Nanobody mutations against Ap4A hydrolase

The target is diadenosine tetraphosphate (Ap4A) hydrolase from Pseudomonadota.

Target sequence: MSHGDFELDPRLATDSVFIADGPLSQVRLMDDRRYPWLVLVPRVAGVSEWLDLDGGQQRLLLAEINQAGALIRAQAGVEKLNIGALGNIVRQLHVHLVGRHAGDASWPGPVWGAGSAQRFDGEALAQEVERWRIALR

Starting nanobody, numbered sequentially rather than by an antibody scheme: QLQLVESGGGLVQPGGSLRLSCEASGFSVSKFDNGWYRQAPGKQRELVAFITAGDIISYADSVKGRFTISRDNAKNTVYLQMNSLRPEDTAIYYCAADRWAGLELISYWGKGTPVTVSS

Predicted complex (target, then binder):
């Protein structure tokens, strides 16, 4: 991939924090303490949907989804994994993985468009980022 | 009341070993993600190791291969086995228990146990 072709959408950069690079994607933590919520952003210029990726890229993305999903599902209090790629507002391809439980902020509805994000404070954010980062290695 | 109590810290020579224990009361460690953190004088608290309720284990690079986290549900205790200790491991060690509940991540912290690694 050319260095000048891929650029993270500013809205994703504002709403999330970088955790790690996977084989295809940036793994990012959504800055919202209501849910354990990761986003995978394939580092491929010009793609907006899953079907824009070639077969090798799709296999890499699937492996990244499986790793991140397994980690989310293994966390205490998580009862269900939600996985989605919407893109109606932010067109750049990004895949959400969200840990859910009965009684969370928008249960049983989806998290997208539900309420307002509750950002971490600076120390809590740093601690959360480090926790995710070592777990995703 | 919900409590975490660390023990097993102390003074040890470089290359030595210690086993830290973190006993929980008021809740089951099996229902939480459990972690060990450390804070050296003048430094920020850093994550050392953790184990999720689903038994995924992870370590900071600085301790990988030397430290082992484990959990004994019957004793409601989380352990940190620390081998090949170095002066850089000198810190106060804290255990924490985390769980997603209600509207956010809920965290409980112990008061810490000091570890000194020196000749």
């Amino acid at each position: 991939m050319s260095h000048g072709d891929f650029e993270l959408d500013p809205r994703l950069a504002t709403d999330s924090v970088f955790i790690a690079d996977g084989p295809l994607s940036q793994v990012r933590l959504m800055d919202d303490r209501r849910y354990p919520w990761l986003v995978l952003v394939p580092r491929v210029a010009g793609v907006s949907e899953w079907l824009d990726l070639d077969g090798g890229q799709q296999r890499l993305l699937l492996a990244e989804i499986n790793q991140a999903g397994a980690l989310i599902r293994a966390q205490a209090g998580v009862e269900k994994l939600n996985i989605g790629a919407l893109g109606n507002i932010v067109r750049q391809l990004h895949v959400h993985l969200v840990g859910r439980h009965a009684g969370d902020a928008s249960w049983p509805g989806p998290v997208w468009g539900a309420g307002s994000a509750q950002r971490f404070d600076g120390e809590a954010l740093a601690q959360e980022v480090e926790r995710w980062r070592i777990a995703l290695r | 009341q919900l409590q975490l109590v660390e023990s097993g810290g102390g003074l040890v020579q470089p290359g030595g070993s210690l086993r830290l224990s973190c006993e929980a009361s008021g809740f089951s460690v099996s229902k939480f993600d459990n972690g060990w953190y450390r804070q050296a004088p003048g430094k920020q608290r850093e994550l050392v190791a953790f184990i999720t309720a689903g038994d995924i284990i992870s370590y900071a690079d600085s301790v990988k291969g030397r430290f082992t986290i484990s959990r004994d549900n019957a004793k409601n205790t989380v352990y940190l086995q620390m081998n090949s200790l170095r002066p850089e491991d000198t810190a106060i060690y804290y255990c924490a228990a985390d769980r997603w509940a209600g509207l956010e991540l809920i965290s409980y912290w112990g008061k810490g146990t000091p570890v000194t690694v020196s000749s």

All structures and binding outcomes here are computed predictions, not measurements.

Problem 1. The binder's Phe50, in CDR2, rests against the target's helical Arg131, Ile134 and Ala135. How does Phe50His alter the interaction?

Solution. The predicted interaction is greatly diminished, and the starting design remains the incumbent. The variant cannot be placed reliably on the target. Histidine is smaller and more polar, so it probably covers this largely nonpolar patch poorly.

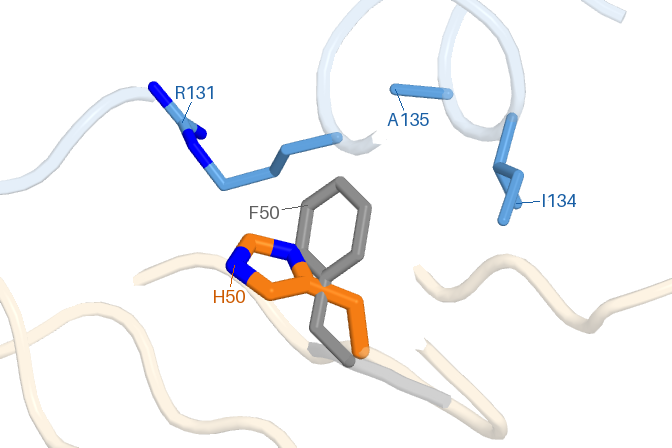
Phe50His, with the old side chain gray, the new one orange, and target Arg131, Ile134 and Ala135 blue. These views use one predicted model apiece and draw its polar contacts as dashes; the text goes by what most predictions agree on, which may be fewer bonds.

Problem 2. The binder's Leu103, in CDR3, touches Ala105 in a target loop. If Leu103Asp were the only change, would binding stay the same?

Solution. No, it is predicted to increase, and this variant becomes the incumbent. Aspartate touches the same alanine, so the contacts do not explain the gain. The site may be exposed enough to suit a charged group better than a greasy one.

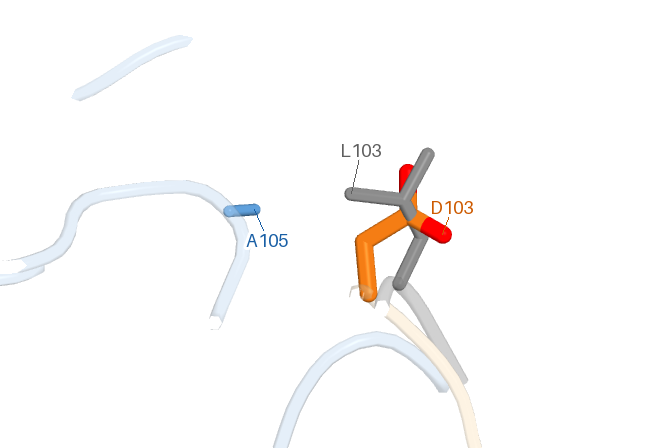
Leu103Asp beside target Ala105.

Problem 3. The binder's Lys31, in CDR1, only grazes target Ala76. Is the Lys31Asn variant worse at binding than the incumbent?

Solution. Yes, it is predicted to be far worse and is dropped. No dependable arrangement of the complex emerges. So faint a contact does not account for the loss, though lysine might contribute through its charge or the shape of CDR1.

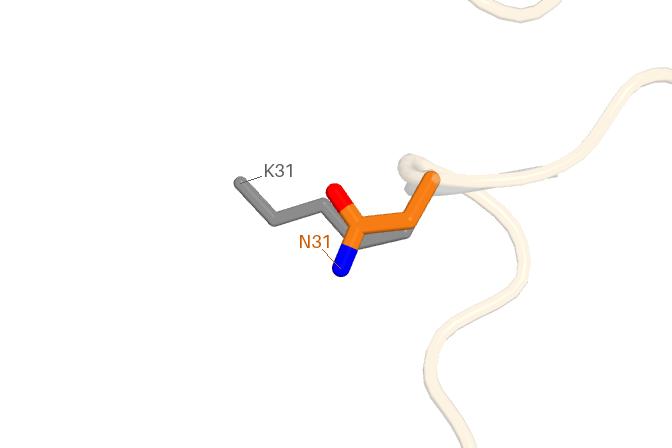
Lys31Asn, overlaid on the incumbent's pose.

Problem 4. The binder's Asp103 lies against target Ala105. What does Asp103Phe do to the interaction?

Solution. The modelled interaction is much weaker, so aspartate stays. Phenylalanine reaches target Asp104 as well as Ala105, but added contact need not be favorable. A hydrophobic ring may be a poor neighbor for a carboxylate that prefers water.

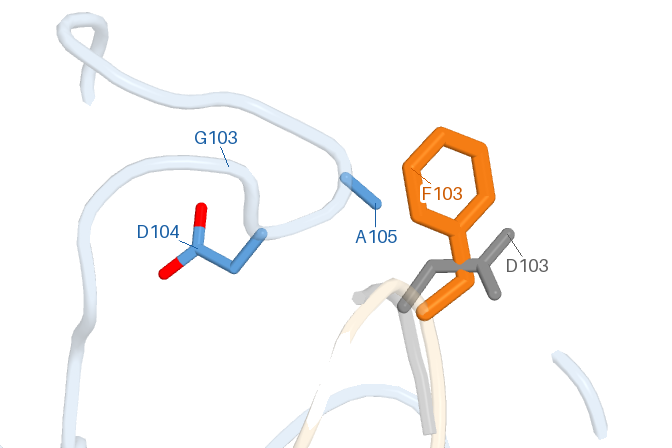
Asp103Phe with target Gly103, Asp104 and Ala105.

Problem 5. The binder's Arg99, in CDR3, lies along Ala76 and Gly77 in a target loop. With Arg99Leu as the sole difference, would binding be unchanged?

Solution. No, predicted binding falls sharply, and arginine is kept. The variant's position on the target is uncertain. Shorter, branched and uncharged, leucine may be unable to follow the loop as arginine does.

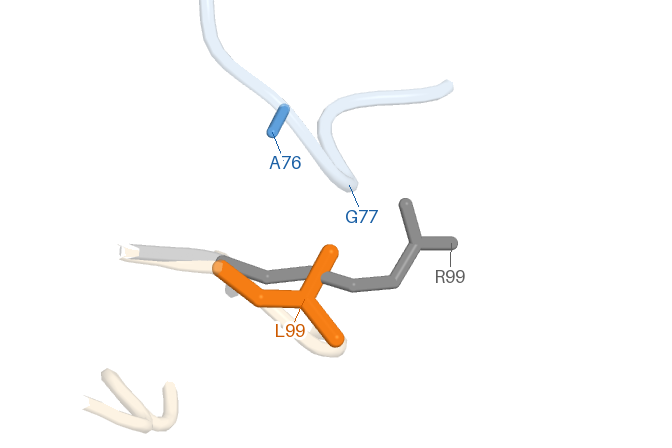
Arg99Leu, overlaid on the incumbent's pose, with target Ala76 and Gly77.

Problem 6. The binder's Asp33, in CDR1, contacts target Gln75 and Ala76 and hydrogen-bonds to the latter's backbone. Does Asp33Glu bind less well than the incumbent?

Solution. Yes, far less well in the prediction, so the incumbent stands. Glutamate makes a salt bridge with target Arg131 in place of those contacts, and binder Phe50 gains contact with target Ala135. However, binder Thr52 and Gly54 lose their hydrogen bonds to the backbone of target Ala74. The extra methylene probably shifts the binder enough to disrupt this close fit.

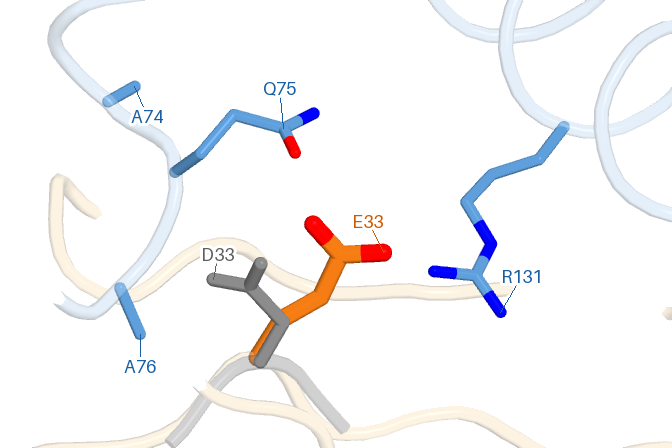
Asp33Glu with target Ala74, Gln75, Ala76 and Arg131.

Problem 7. This step makes Arg99Thr, replacing the binder arginine that meets target Ala76 and Gly77. How does the interaction respond?

Solution. It is predicted to diminish, and the mutation is not kept. Threonine only brushes those two residues, probably because it lacks arginine's reach.

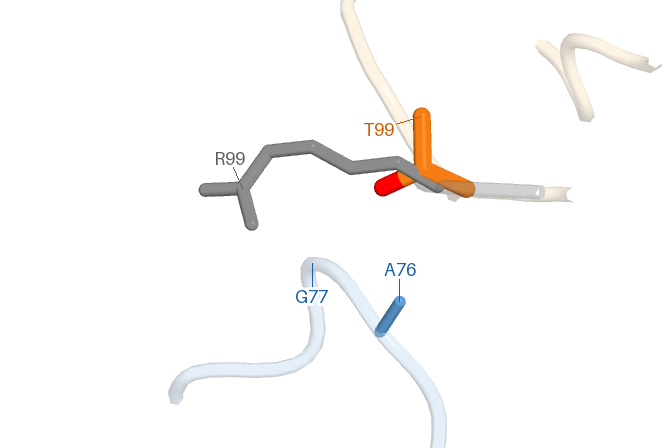
Arg99Thr beside target Ala76 and Gly77.

Problem 8. Suppose the only mutation is Arg99Asn, at the same binder position against target Ala76 and Gly77. Would binding hold steady?

Solution. No, computed binding drops steeply, and the incumbent is retained. The complex cannot be modelled with confidence. Polarity alone seems no substitute for arginine's length or charge.

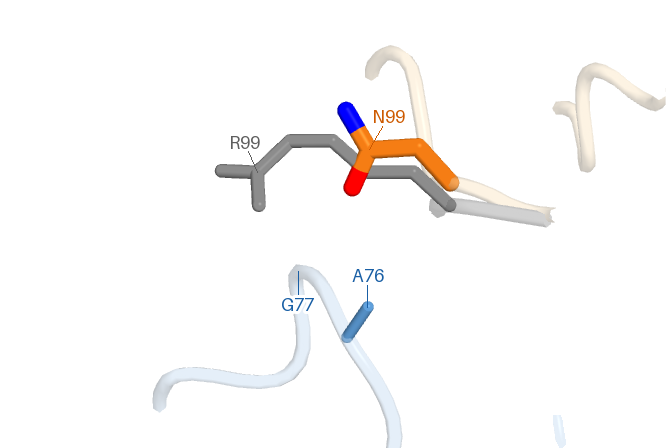
Arg99Asn, overlaid on the incumbent's pose, with target Ala76 and Gly77.

Problem 9. The binder's Ser58, in CDR2, sits against the target's helical Ile134 and Ala135. Is Ser58Arg a poorer binder than the incumbent?

Solution. Yes, it is expected to be much poorer and is set aside. No trustworthy binding geometry is found. A long, charged side chain probably fits badly where the binder comes so close to a nonpolar helix surface.

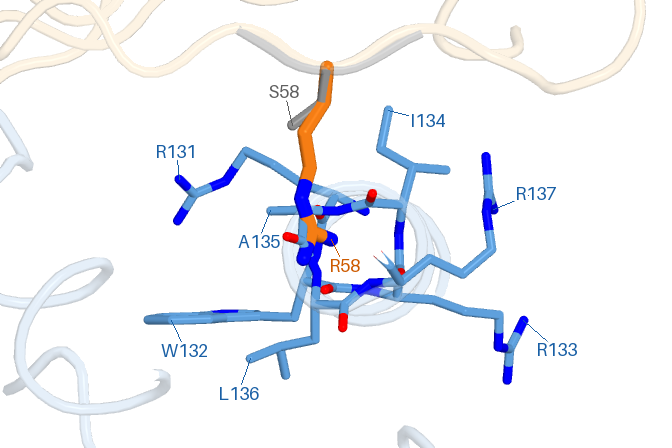
Ser58Arg, overlaid on the incumbent's pose, with target residues Arg131 through Arg137.

Problem 10. Ser58Ala removes the hydroxyl from that same binder serine next to target Ile134 and Ala135. How does this affect the interaction?

Solution. The predicted interaction is enhanced, and the variant, which also carries Asp103, becomes the incumbent. Alanine keeps both contacts, while binder Phe50 gains contact with target Ile134 and Ala135 relative to the previous incumbent. A small nonpolar group likely lets this face settle against the helix without burying a hydroxyl.

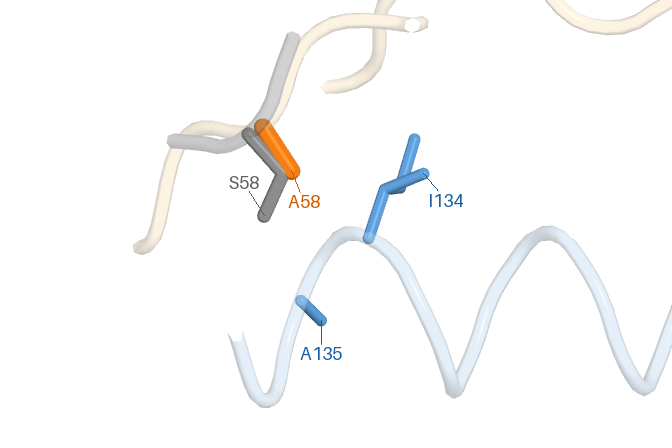
Ser58Ala beside target Ile134 and Ala135.

Problem 11. The binder's Gly54, in CDR2, shares a backbone-to-backbone hydrogen bond with target Ala74. Would binding remain the same with Gly54Tyr alone?

Solution. No, it is predicted to decrease greatly, so glycine stays. Tyrosine leans on target Ala74, but the hydrogen bond is gone. Binder Ala58 also loses contact with target Ala135, and binder Asp61 loses its salt bridge to target Arg133. The ring may push CDR2 away, or the turn may need glycine's backbone freedom.

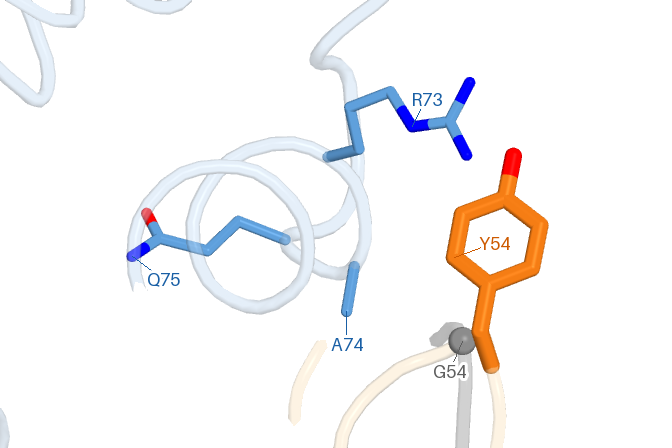
Gly54Tyr with target Arg73, Ala74 and Gln75.

Problem 12. In the incumbent, binder Asp33 touches target Gln75 and Ala76, hydrogen-bonds to the Ala76 backbone and forms a salt bridge with target Arg131. Is Asp33Ser worse at binding?

Solution. Yes, far worse by prediction, and aspartate is retained. The variant has no well-defined placement. Serine lacks the charge and some of the reach, and since glutamate also fares badly, both length and charge appear to matter.

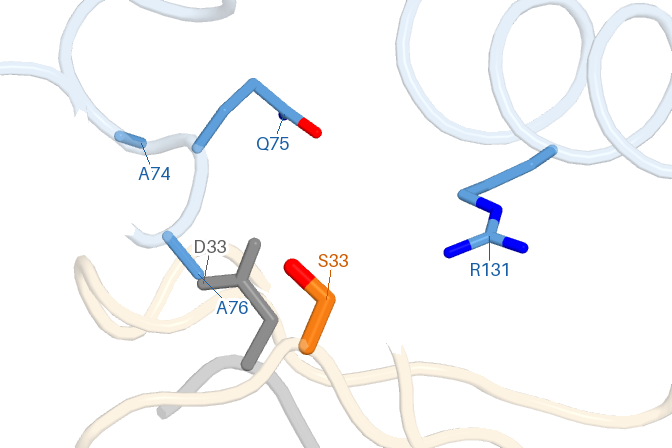
Asp33Ser with target Ala74, Gln75, Ala76 and Arg131.

Problem 13. The binder's Ala101, in CDR3, makes only glancing contact with the target's His101. What effect does Ala101Lys have on the interaction?

Solution. The predicted interaction is essentially unaltered, and the incumbent keeps alanine. Lysine likewise just skims the histidine, suggesting that this side chain points mostly into solvent.

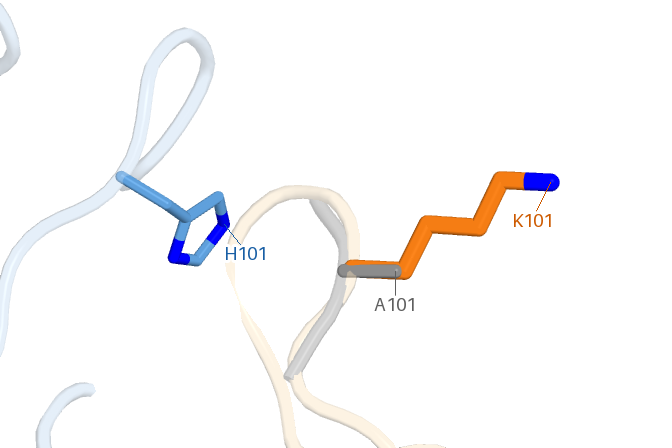
Ala101Lys beside target His101.

Problem 14. Binder Arg99 spans target Ala76 and Gly77. If Arg99Tyr were the only difference from the incumbent, would binding be the same?

Solution. No, it is expected to decrease, so arginine remains. Tyrosine keeps the contact with target Ala76 but not Gly77. A rigid, neutral ring seems to replace only part of what flexible, charged arginine supplies.

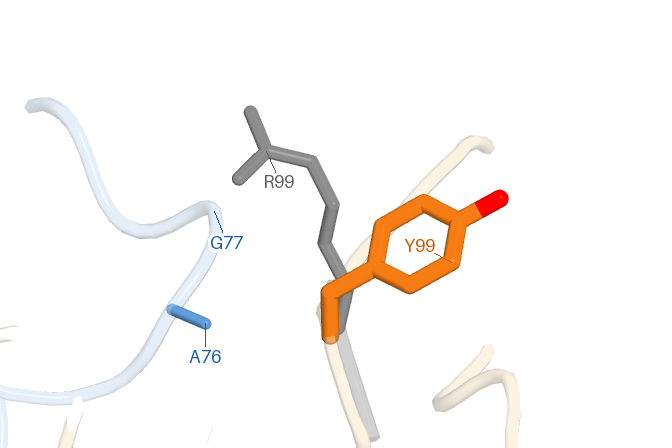
Arg99Tyr beside target Ala76 and Gly77.

Problem 15. This step makes Gly54Trp at the binder glycine whose backbone bonds to that of target Ala74. Does the variant bind worse than the incumbent?

Solution. Yes, predicted binding is far worse, and the mutation is discarded. How the variant would sit on the target is unresolved. As with tyrosine, added bulk or lost flexibility probably prevents the backbones from meeting.

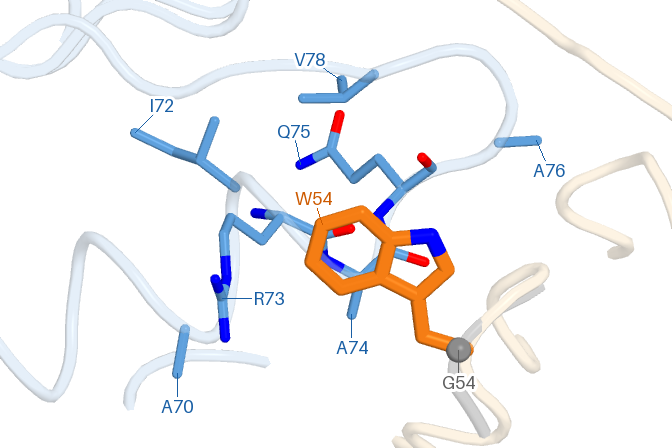
Gly54Trp, overlaid on the incumbent's pose, with target residues including Arg73, Ala74 and Gln75.

The best design overall carries Ser58Ala and Leu103Asp. Its interface is modelled with confidence, and it is predicted to bind far better than the starting design.

Final sequence: QLQLVESGGGLVQPGGSLRLSCEASGFSVSKFDNGWYRQAPGKQRELVAFITAGDIIAYADSVKGRFTISRDNAKNTVYLQMNSLRPEDTAIYYCAADRWAGDELISYWGKGTPVTVSS

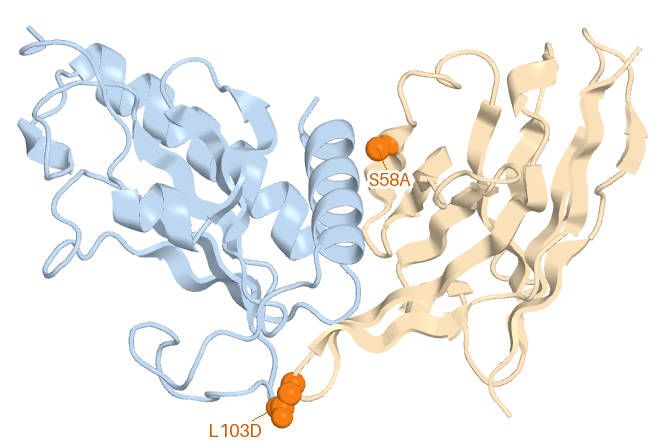
The final complex, with the target pale blue, the binder pale orange, and the Ser58Ala and Leu103Asp side chains as orange spheres.

The predictions favor a binder that closely follows the target's backbone from Ala74 to Gly77. On the binder, that means a short acid at 33, glycine at 54 and long, flexible arginine at 99. Lys31 is also preferred to asparagine, for unclear reasons. Binder Thr52 and Trp100 hydrogen-bond to the same stretch, Trp100 also covers target Arg33 through Pro36, and binder Glu104 pairs with target Arg33, although no step tests these three positions.

Against the target helix bearing Ile134 and Ala135, the predictions favor nonpolar binder residues, with phenylalanine at 50 and small alanine at 58. In CDR3, aspartate suits position 103 better than either hydrophobic residue tried, while 101 accepts alanine or lysine. The changes to avoid are large rings at 54, a bulky charged group at 58, a polar ring at 50, and any trade of the backbone hydrogen bonds for new side-chain contacts.